Designing a nanobody against a TPR repeat protein

The target is a TPR repeat-containing protein from environmental samples, possibly a single domain of it. The site is helical, with the hydrophobic Leu, Met, Val, Ile and Phe side chains of the target lying among basic residues, histidines and a few other polar groups.

Target sequence: MDVDAKEESPSATPPPLDDQMWPWPQGESYDDLIVKRKLRQVMESVKGGDLDGAARDLDKLGPHLGDRKEILFHVGVVLKKLGREEALRRMLETARRLHPEDQHVATALTSLGM

Starting nanobody: DVQLQESGGGSVQAGGSLTLSCTASGLDPDFFGMGWYRQAPGKERELIATISDDGTPNYKDSVQGRFIITRDNTGDNTKSTVTLQMNRLKPEDTAVYYCNTYDAFGNPITWGQGTRVTVSS

Predicted complex (target, then binder):
């Protein structure tokens, strides 16, 4: 047995303080039309009752949202529909801290109960 | 909140036409619907027309064929304007008309302040 490896306790270290608001680590941002089409598809899956499919598709889209504060509320509603209340809370708290004067952030906070 | 600016309204004789307008800002308009309710004196507020985020209109039977709801989203992804063209108005159409927004799942987000429409015989 390899004695050195392996007791990494995963540090319970919280993720670094965020420099972006989304629940997903961000990679390359998609074009607007692609983001909107994919988010609409997620919403249609929720409406049709395919919550597992919606969750998978959201998790594939999430790393590619970029700096799109104007969809913060809409992503938040999807998170709530998927029962991801902790992710929703953290996203909104981070958005408020990072973008305290942004109109879209203010709207999301008010409308989703923060 | 979503910011709603309503305009239009006023007084018109029966048979006339009016156009109401409502501009929503604060959310990406590709993901919310908009609608019009009205409340006549002494009556409950009633939904009369909606237009979904994909542009699909729906009408209550009492206004079908006379009212036309249309929607124009600006290209900057920050505003949506809904227009309610009201034709062949009747005294029964006298009410305060309220614009609202609703999320992709049908839940209301916010309401306008209302605009008064009076149709005289």
């Amino acid at each position: 047995m390899d004695v050195d490896a392996k007791e990494e306790s995963p540090s319970a270290t919280p993720p670094p303080l965020d420099d972006q608001m989304w629940p997903w680590p961000q990679g390359e941002s998609y074009d607007d039309l692609i983001v909107k089409r994919k988010l609409r598809q997620v919403m249609e899956s929720v409406k049709g009752g395919d919550l597992d499919g919606a969750a998978r598709d959201l998790d594939k889209l999430g790393p590619h949202l970029g700096d799109r504060k104007e969809i913060l509320f809409h992503v938040g509603v999807v998170l709530k529909k998927l029962g991801r209340e902790e992710a929703l809370r953290r996203m909104l708290e981070t958005a408020r801290r990072l973008h305290p004067e942004d109109q879209h952030v203010a709207t999301a906070l008010t409308s989703l109960g923060m | 909140d979503v910011q709603l600016q309503e305009s239009g309204g006023g007084s018109v004789q029966a048979g006339g036409s009016l156009t109401l307008s409502c501009t929503a800002s604060g959310l990406d308009p590709d993901f919310f619907g908009m609608g019009w309710y009205r409340q006549a004196p002494g009556k409950e507020r009633e939904l009369i027309a909606t237009i979904s985020d994909d542009g699909t209109p729906n009408y209550k039977d009492s206004v079908q064929g006379r009212f036309i709801i249309t929607r124009d989203n600006t290209g900057d992804n920050t505003k949506s304007t809904v227009t309610l063209q009201m034709n062949r108005l009747k005294p029964e159409d006298t009410a305060v008309y309220y614009c609202n927004t609703y999320d992709a799942f049908g839940n209301p987000i916010t309401w306008g302040q209302g605009t008064r429409v009076t149709v005289s015989s």

Both chains are numbered sequentially, without an antibody numbering scheme. Every structure and outcome here is a computational prediction, untested by experiment. The nanobody initially meets the site mainly through CDR1 and CDR3. Each mutant is compared with the parent sequence, meaning the best design up to that point, and changes are always to the binder.

In the aspartate 53 to threonine mutant, predicted recognition of the target is about equal to that of the parent sequence. This CDR2 aspartate forms a salt bridge with the target's Arg40, whereas threonine makes no lasting contact. The bridge therefore seems dispensable, but with nothing gained the parent is retained.

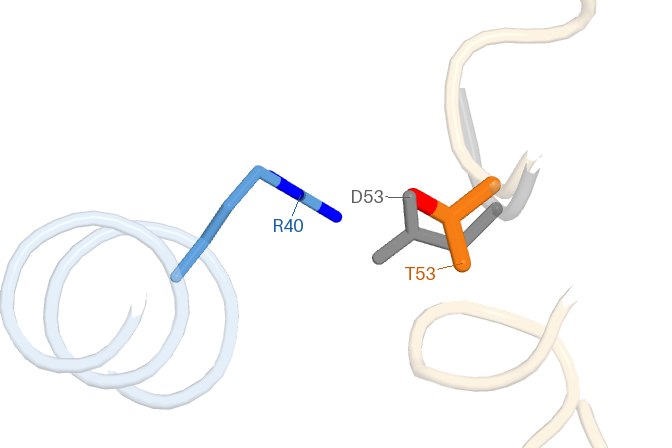
Aspartate 53 to threonine beside Arg40, with the old side chain in gray, the new one in orange and target residues in blue. Only one of the repeated predictions is pictured each time, with dashes for its possible hydrogen bonds; the discussion ignores those that don't recur across predictions.

With alanine 104 changed to asparagine, the binder is predicted to bind less tightly. In CDR3, the alanine rests against the target's Met43, and its backbone hydrogen-bonds to Lys47. The mutant cannot be placed reliably on the target, perhaps because a larger, polar side chain fits poorly beside the methionine.

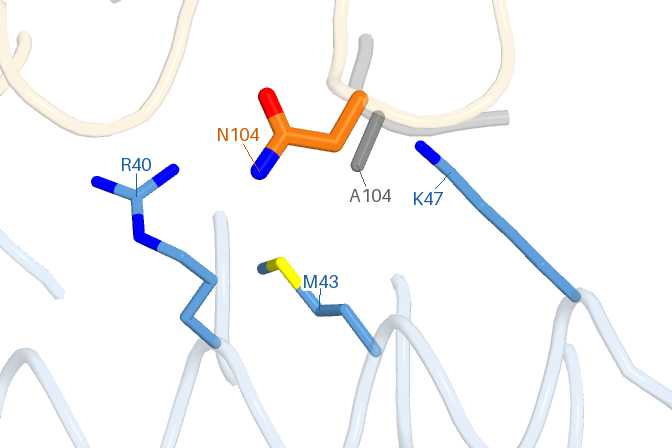
Alanine 104 to asparagine, with the target's Arg40, Met43 and Lys47.

If phenylalanine 105 is changed to tyrosine, binding is expected to weaken. This CDR3 ring lies among the target's Met43, Val46, Val77, Lys47 and Lys81, and the mutant has no dependable docked structure. Those side chains offer largely nonpolar surface, lysine stems included, where an added hydroxyl may lack room or a partner.

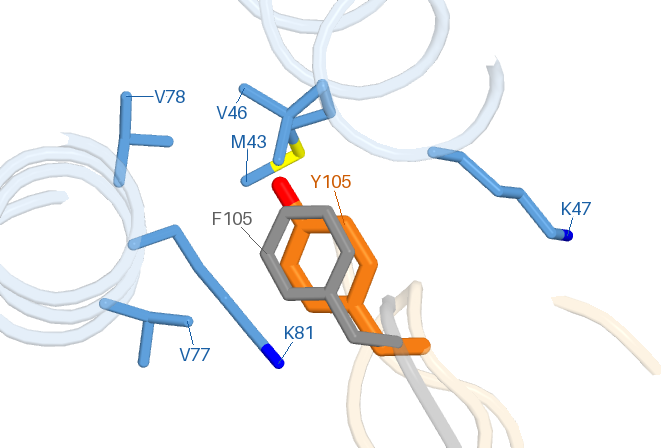
Phenylalanine 105 to tyrosine, with the target's Met43, Val46, Lys47, Val77 and Lys81.

In the mutant combining aspartate 28 to glutamate, aspartate 54 to proline and phenylalanine 105 to leucine, predicted recognition is far poorer than in the parent sequence. The binder's Asp28, in CDR1, pairs with the target's Lys36, lies against Glu70 and Ile71, and makes backbone hydrogen bonds to Glu70 and His74. Its Asp54 only grazes Arg40, while Phe105 fills the nonpolar patch just described. No reliable complex emerges, and the blame cannot be divided.

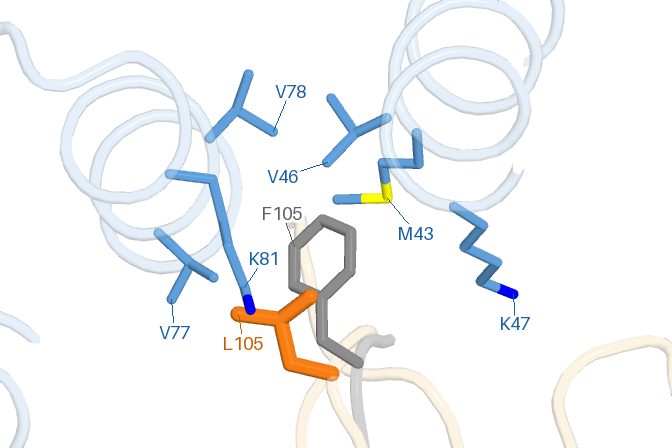
Phenylalanine 105 to leucine, overlaid on the parent's pose, with the target's Met43, Val46, Lys47, Val77 and Lys81.

With aspartate 103 changed to glycine, the modelled binder holds the target less tightly. The aspartate sits against the target's Phe73, and without it the placement becomes uncertain. Glycine removes that contact and may also make CDR3 more flexible.

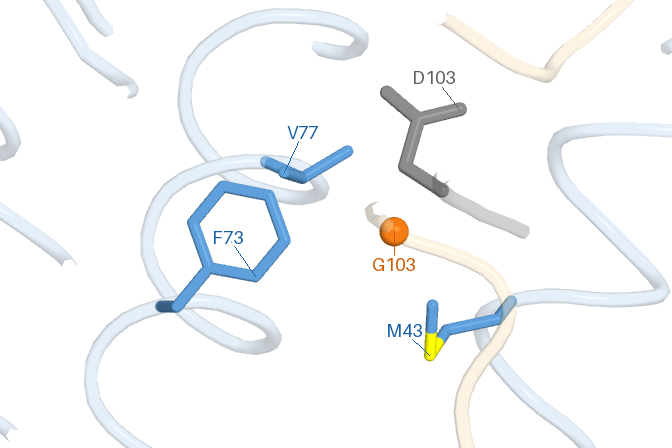
Aspartate 103 to glycine, with the target's Met43, Phe73 and Val77.

If leucine 27 to tyrosine, phenylalanine 31 to tyrosine and phenylalanine 32 to histidine are introduced together, binding is predicted to weaken greatly. In the parent's CDR1, Leu27 touches the target's Phe73, His74 and Thr107; Phe31 nestles among Lys36, Leu39, Arg40, Met43, Ile71 and His74; and Phe32 leans on His74. The mutant finds no convincing orientation. Each change adds polarity to a nonpolar contact, but their effects are not separable.

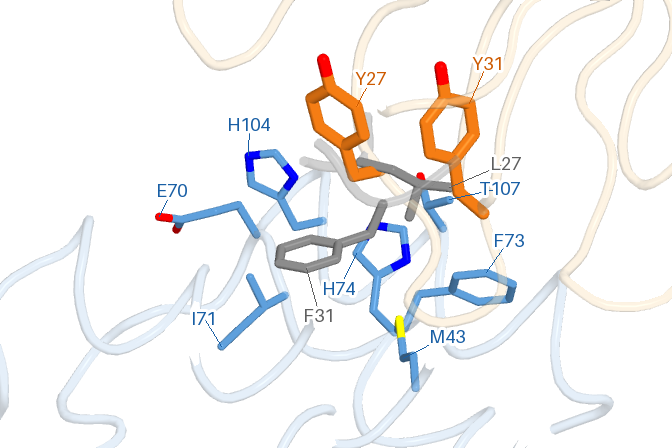
Leucine 27 to tyrosine and phenylalanine 31 to tyrosine, overlaid on the parent's pose, with the target's Met43, Ile71, Phe73, His74 and Thr107.

In the phenylalanine 31 to leucine mutant, computed recognition is much poorer than in the parent sequence. The ring's broad contacts give way to an uncertain docking. Since leucine is also hydrophobic, the pocket around the target's Leu39, Met43 and Ile71 probably needs the size and flat shape of the ring.

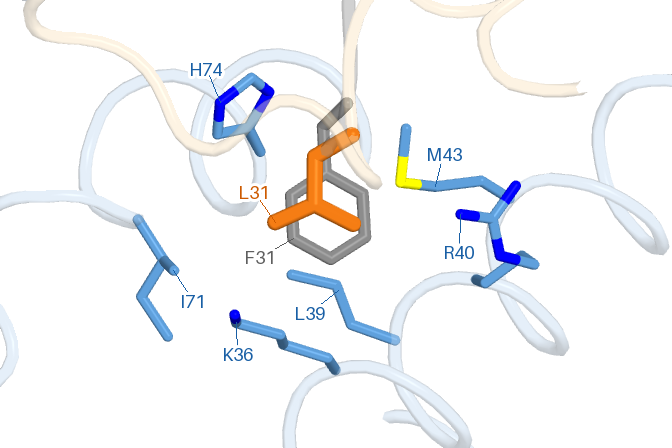
Phenylalanine 31 to leucine, with the target's Lys36, Leu39, Arg40, Met43, Ile71 and His74.

With glycine 26 changed to phenylalanine, the binder is predicted to bind much more tightly. This CDR1 glycine offers only a backbone hydrogen bond to the target's His104. The ring trades that for contact with the target's Gln103, His104 and Thr107, and the framework's Asn77 now touches Glu70. Covering previously unused surface is the likely benefit, and this mutant becomes the parent sequence.

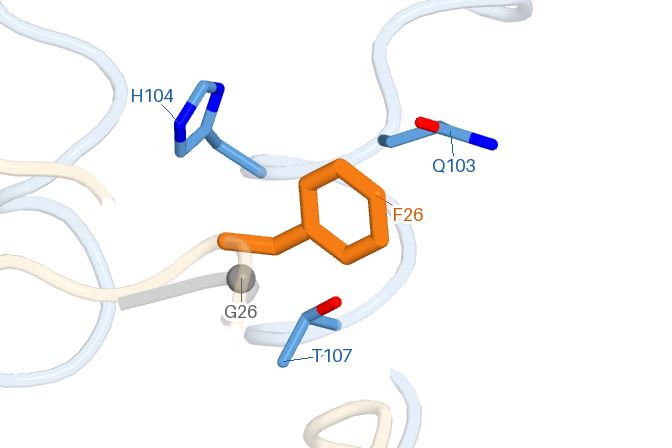
Glycine 26 to phenylalanine, with the target's Gln103, His104 and Thr107.

If alanine 104 is changed to leucine, binding is expected to weaken sharply. Leucine keeps both the contact with the target's Met43 and the backbone bond to Lys47, so the local contacts do not explain the loss. Elsewhere, the binder's Phe32 leaves His74 and its Asn77 leaves Glu70. Taken with the asparagine result, this suggests that extra bulk here disturbs how the binder sits.

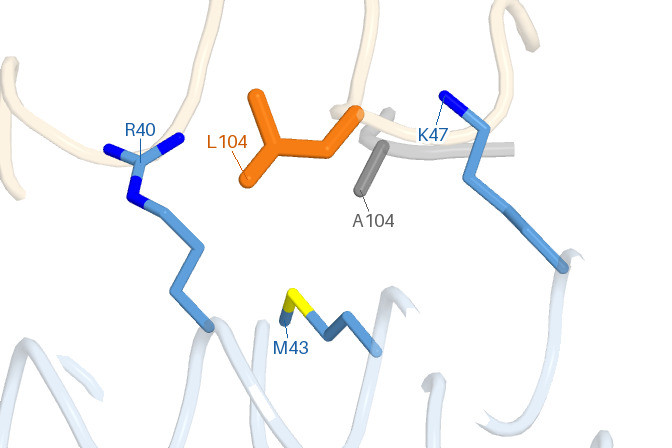
Alanine 104 to leucine, with the target's Arg40, Met43 and Lys47.

In the mutant carrying leucine 27 to asparagine, aspartate 30 to glutamine and phenylalanine 32 to histidine, predicted recognition is far poorer than in the parent sequence. Two nonpolar side chains facing the target's His74 become polar, and the binder loses the charge of Asp30, which pairs with Lys36. No trustworthy complex is obtained, and any of the three could contribute.

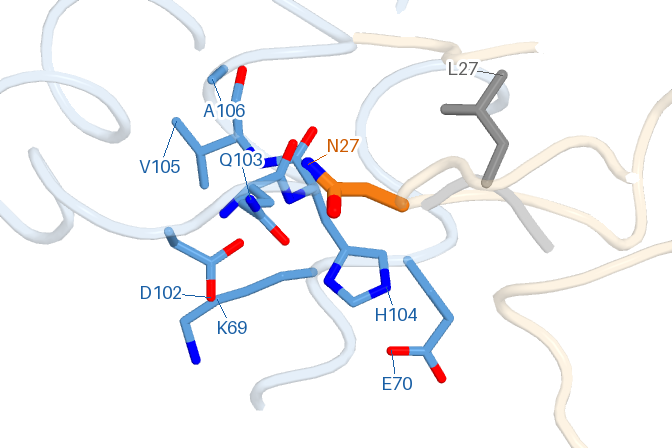
Leucine 27 to asparagine, overlaid on the parent's pose, with the target's Lys69, Glu70, Asp102, Gln103 and His104.

With aspartate 53 changed to valine, the binder is computed to bind less tightly. The salt bridge to the target's Arg40 goes, as do the binder's Asn77 contact with Glu70 and its Ala104 backbone bond to Lys47. Threonine also gave up the bridge, at no apparent cost in the earlier parent, so this position may simply prefer a polar side chain.

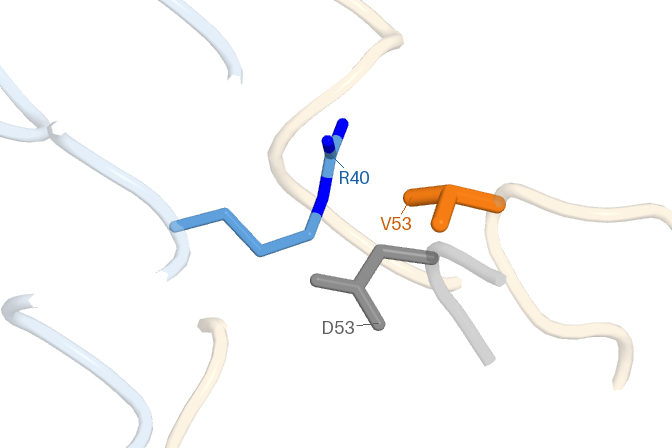
Aspartate 53 to valine, with the target's Arg40.

If phenylalanine 26 to methionine, aspartate 28 to glutamate and alanine 104 to valine are combined, predicted binding weakens greatly. These remove the ring beside the target's His104, lengthen the acid near Glu70 and add bulk against Met43. The binder's position is left unresolved. The result fits a preference for a small residue at binder position 104, without isolating it.

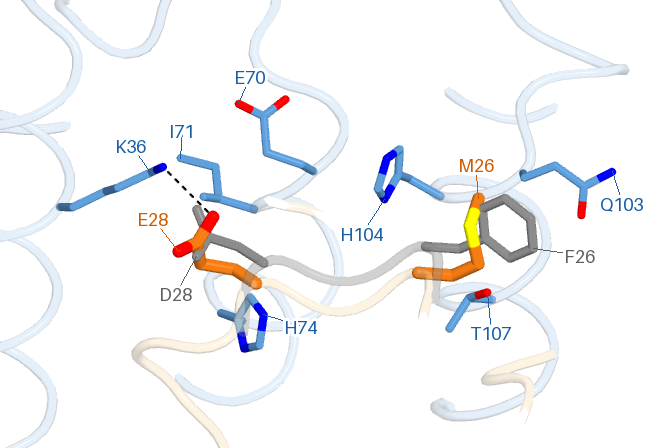
Aspartate 28 to glutamate and phenylalanine 26 to methionine, with the target's Lys36, Glu70, Gln103, His104 and Thr107.

In the phenylalanine 31 to lysine mutant, modelled recognition is much poorer than in the parent sequence, and no credible docking is found. Lysine gives up the ring, as leucine did. It would also bring positive charge into a hydrophobic pocket bordered by the target's Lys36 and Arg40.

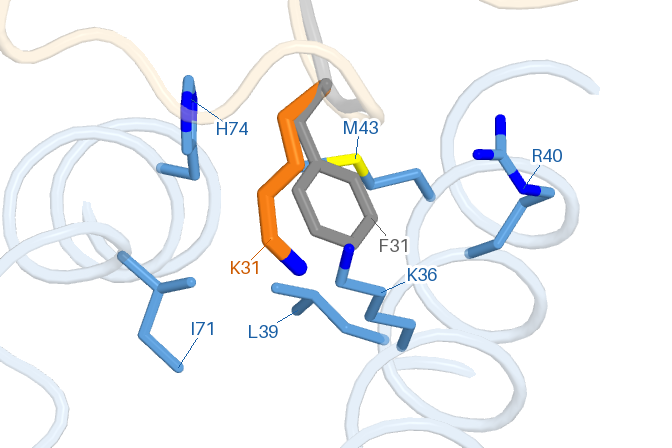
Phenylalanine 31 to lysine, overlaid on the parent's pose, with the target's Lys36, Leu39, Arg40, Met43, Ile71 and His74.

With aspartate 28 changed to leucine, the binder is predicted to bind far less tightly. The aspartate pairs with the target's Lys36, though it also lies near the like charge of Glu70. Leucine removes both interactions and leaves the complex poorly defined. A bulky nonpolar group may be hard to fit where the binder's backbone bonds to Glu70 and His74.

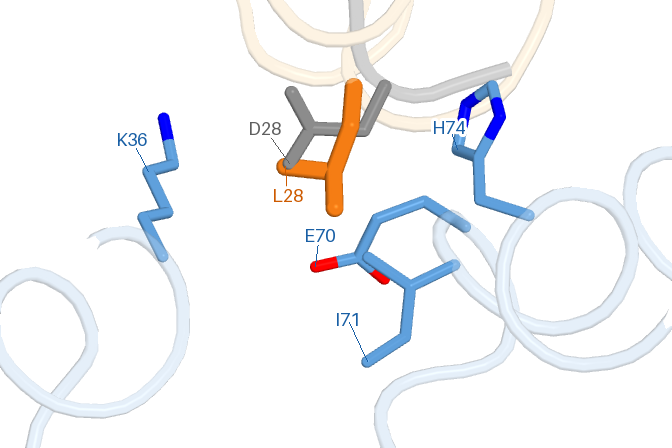
Aspartate 28 to leucine, overlaid on the parent's pose, with the target's Lys36, Glu70, Ile71 and His74.

If aspartate 30 is changed to glutamine, binding is expected to weaken considerably. The aspartate makes a salt bridge with the target's Lys36 and a backbone hydrogen bond to Arg40, while glutamine only brushes them. The binder's Asn77 also loses its hydrogen bond to Lys36. New contacts, from the binder's Gln3 to Thr107 and its Phe26 backbone to His104, do not compensate, which suggests that the short acid matters on this basic edge.

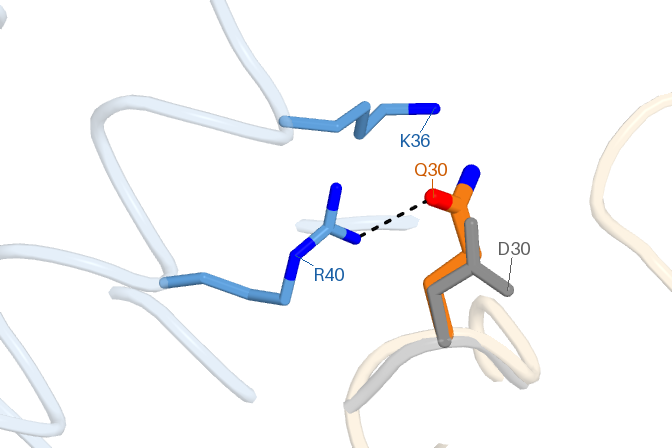
Aspartate 30 to glutamine, with the target's Lys36 and Arg40.

In the mutant with phenylalanine 31 to serine, aspartate 53 to tyrosine and asparagine 107 to isoleucine, predicted recognition is far poorer than in the parent sequence, with no reliable placement. The binder's Asp53 pairs with the target's Arg40, and its Asn107, in CDR3, scarcely reaches Lys81. Given the single changes at position 31, losing that ring could be enough, though the other two may contribute.

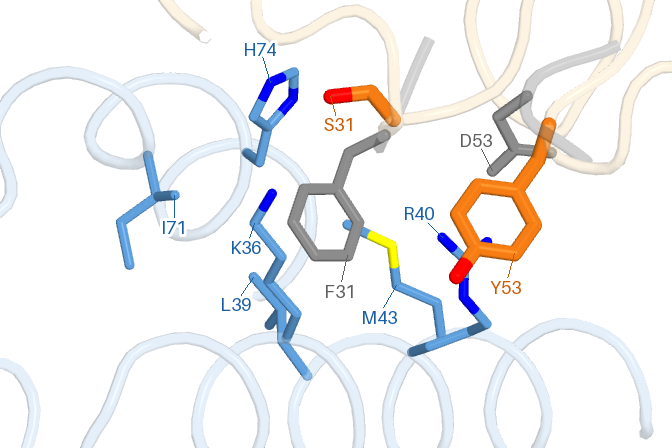
Phenylalanine 31 to serine and aspartate 53 to tyrosine, overlaid on the parent's pose, with the target's Lys36, Leu39, Arg40, Met43, Ile71 and His74.

With phenylalanine 32 changed to tyrosine, the binder is predicted to bind more tightly. Both rings lie against the target's His74, and the binder's Asn77 loses its contact with Glu70. No new hydrogen bond to the target appears, so the contacts leave the gain unexplained. The tyrosine is carried forward in the parent sequence.

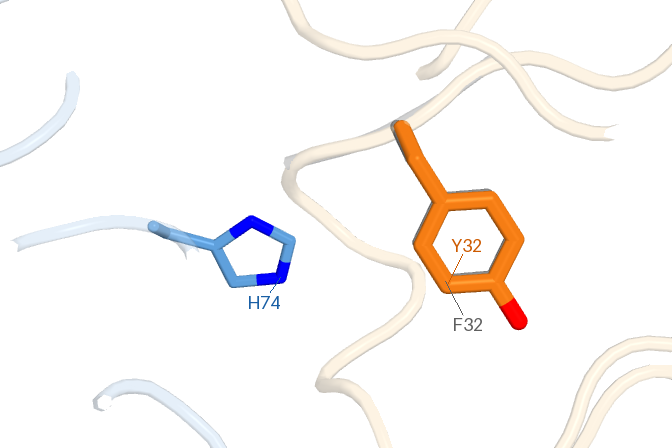
Phenylalanine 32 to tyrosine, with the target's His74.

If aspartate 28 to leucine is introduced into this new parent, predicted binding weakens greatly. As before, the aspartate's interactions with the target's Lys36, Glu70, Ile71 and His74 give way to an ill-defined complex. The neighbouring tyrosine does not appear to make leucine any more acceptable.

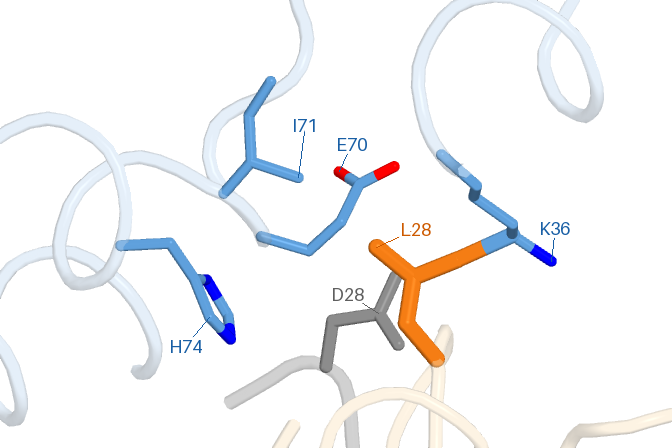
Aspartate 28 to leucine, with the target's Lys36, Glu70, Ile71 and His74.

In the mutant combining phenylalanine 26 to tryptophan, aspartate 28 to serine and aspartate 53 to asparagine, predicted recognition is improved over the parent sequence. Here the parent's Phe26 touches only the target's Gln103 and His104, and tryptophan reaches Thr107 too. Serine keeps the backbone bonds to Glu70 and His74 and removes the like charge near Glu70, at the cost of the Lys36 salt bridge and the Ile71 contact. The binder's Asp53 has no stable contact in this parent, and asparagine just grazes Arg40, while its Asn77 loses the hydrogen bond to Lys36. All three changes are kept, and none can be credited alone. Serine's acceptance does suggest that leucine's problem was bulk or hydrophobicity more than lost charge.

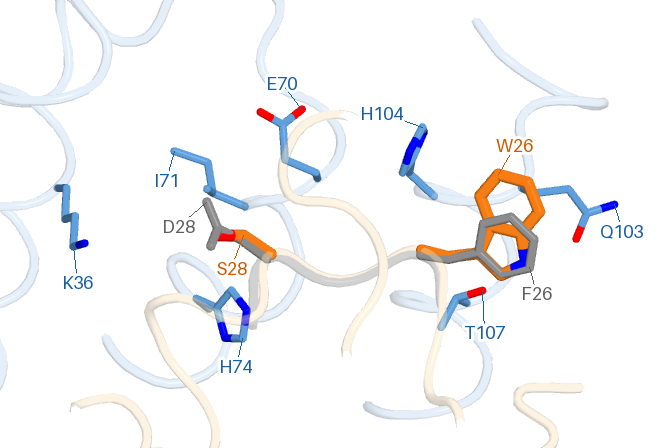
Aspartate 28 to serine and phenylalanine 26 to tryptophan, with the target's Lys36, Glu70, Gln103, His104 and Thr107.

This mutant is the best design overall, differing from the start by Trp26, Ser28, Tyr32 and Asn53. It is predicted to bind far better than the starting nanobody, and its modelled interface is well defined.

Final sequence: DVQLQESGGGSVQAGGSLTLSCTASWLSPDFYGMGWYRQAPGKERELIATISNDGTPNYKDSVQGRFIITRDNTGDNTKSTVTLQMNRLKPEDTAVYYCNTYDAFGNPITWGQGTRVTVSS

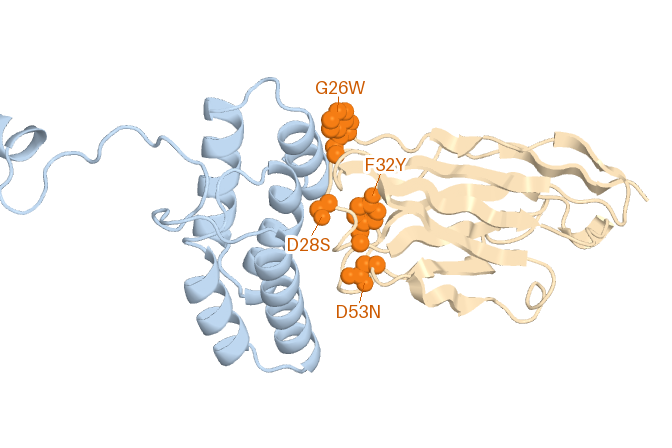
The whole final complex, with the target in pale blue, the binder in pale orange and side chains that differ from the start as orange spheres.

The predictions favor a binder that meets this target with aromatic rings, supported by small residues and a well-placed acid. In CDR1, they favor a large aromatic at position 26 over the target's Gln103, His104 and Thr107, phenylalanine at 31 in the pocket around Leu39, Met43 and Ile71, and tyrosine at 32 against His74. Position 30 is best left as aspartate facing Lys36, and position 28 small and polar, with its backbone bonded to Glu70 and His74. The binder's Leu27 stays against Phe73, though it is never changed alone.

In CDR3, they favor aspartate at 103 against the target's Phe73, alanine at 104 beside Met43, and phenylalanine at 105 on the patch around Val46 and Val77. Position 53 in CDR2 seems to need no salt bridge but does better polar. The changes to avoid are losing the ring at 31 or the acid at 30, placing a bulky nonpolar residue at 28, putting glycine at 103, enlarging 104 and adding a hydroxyl at 105.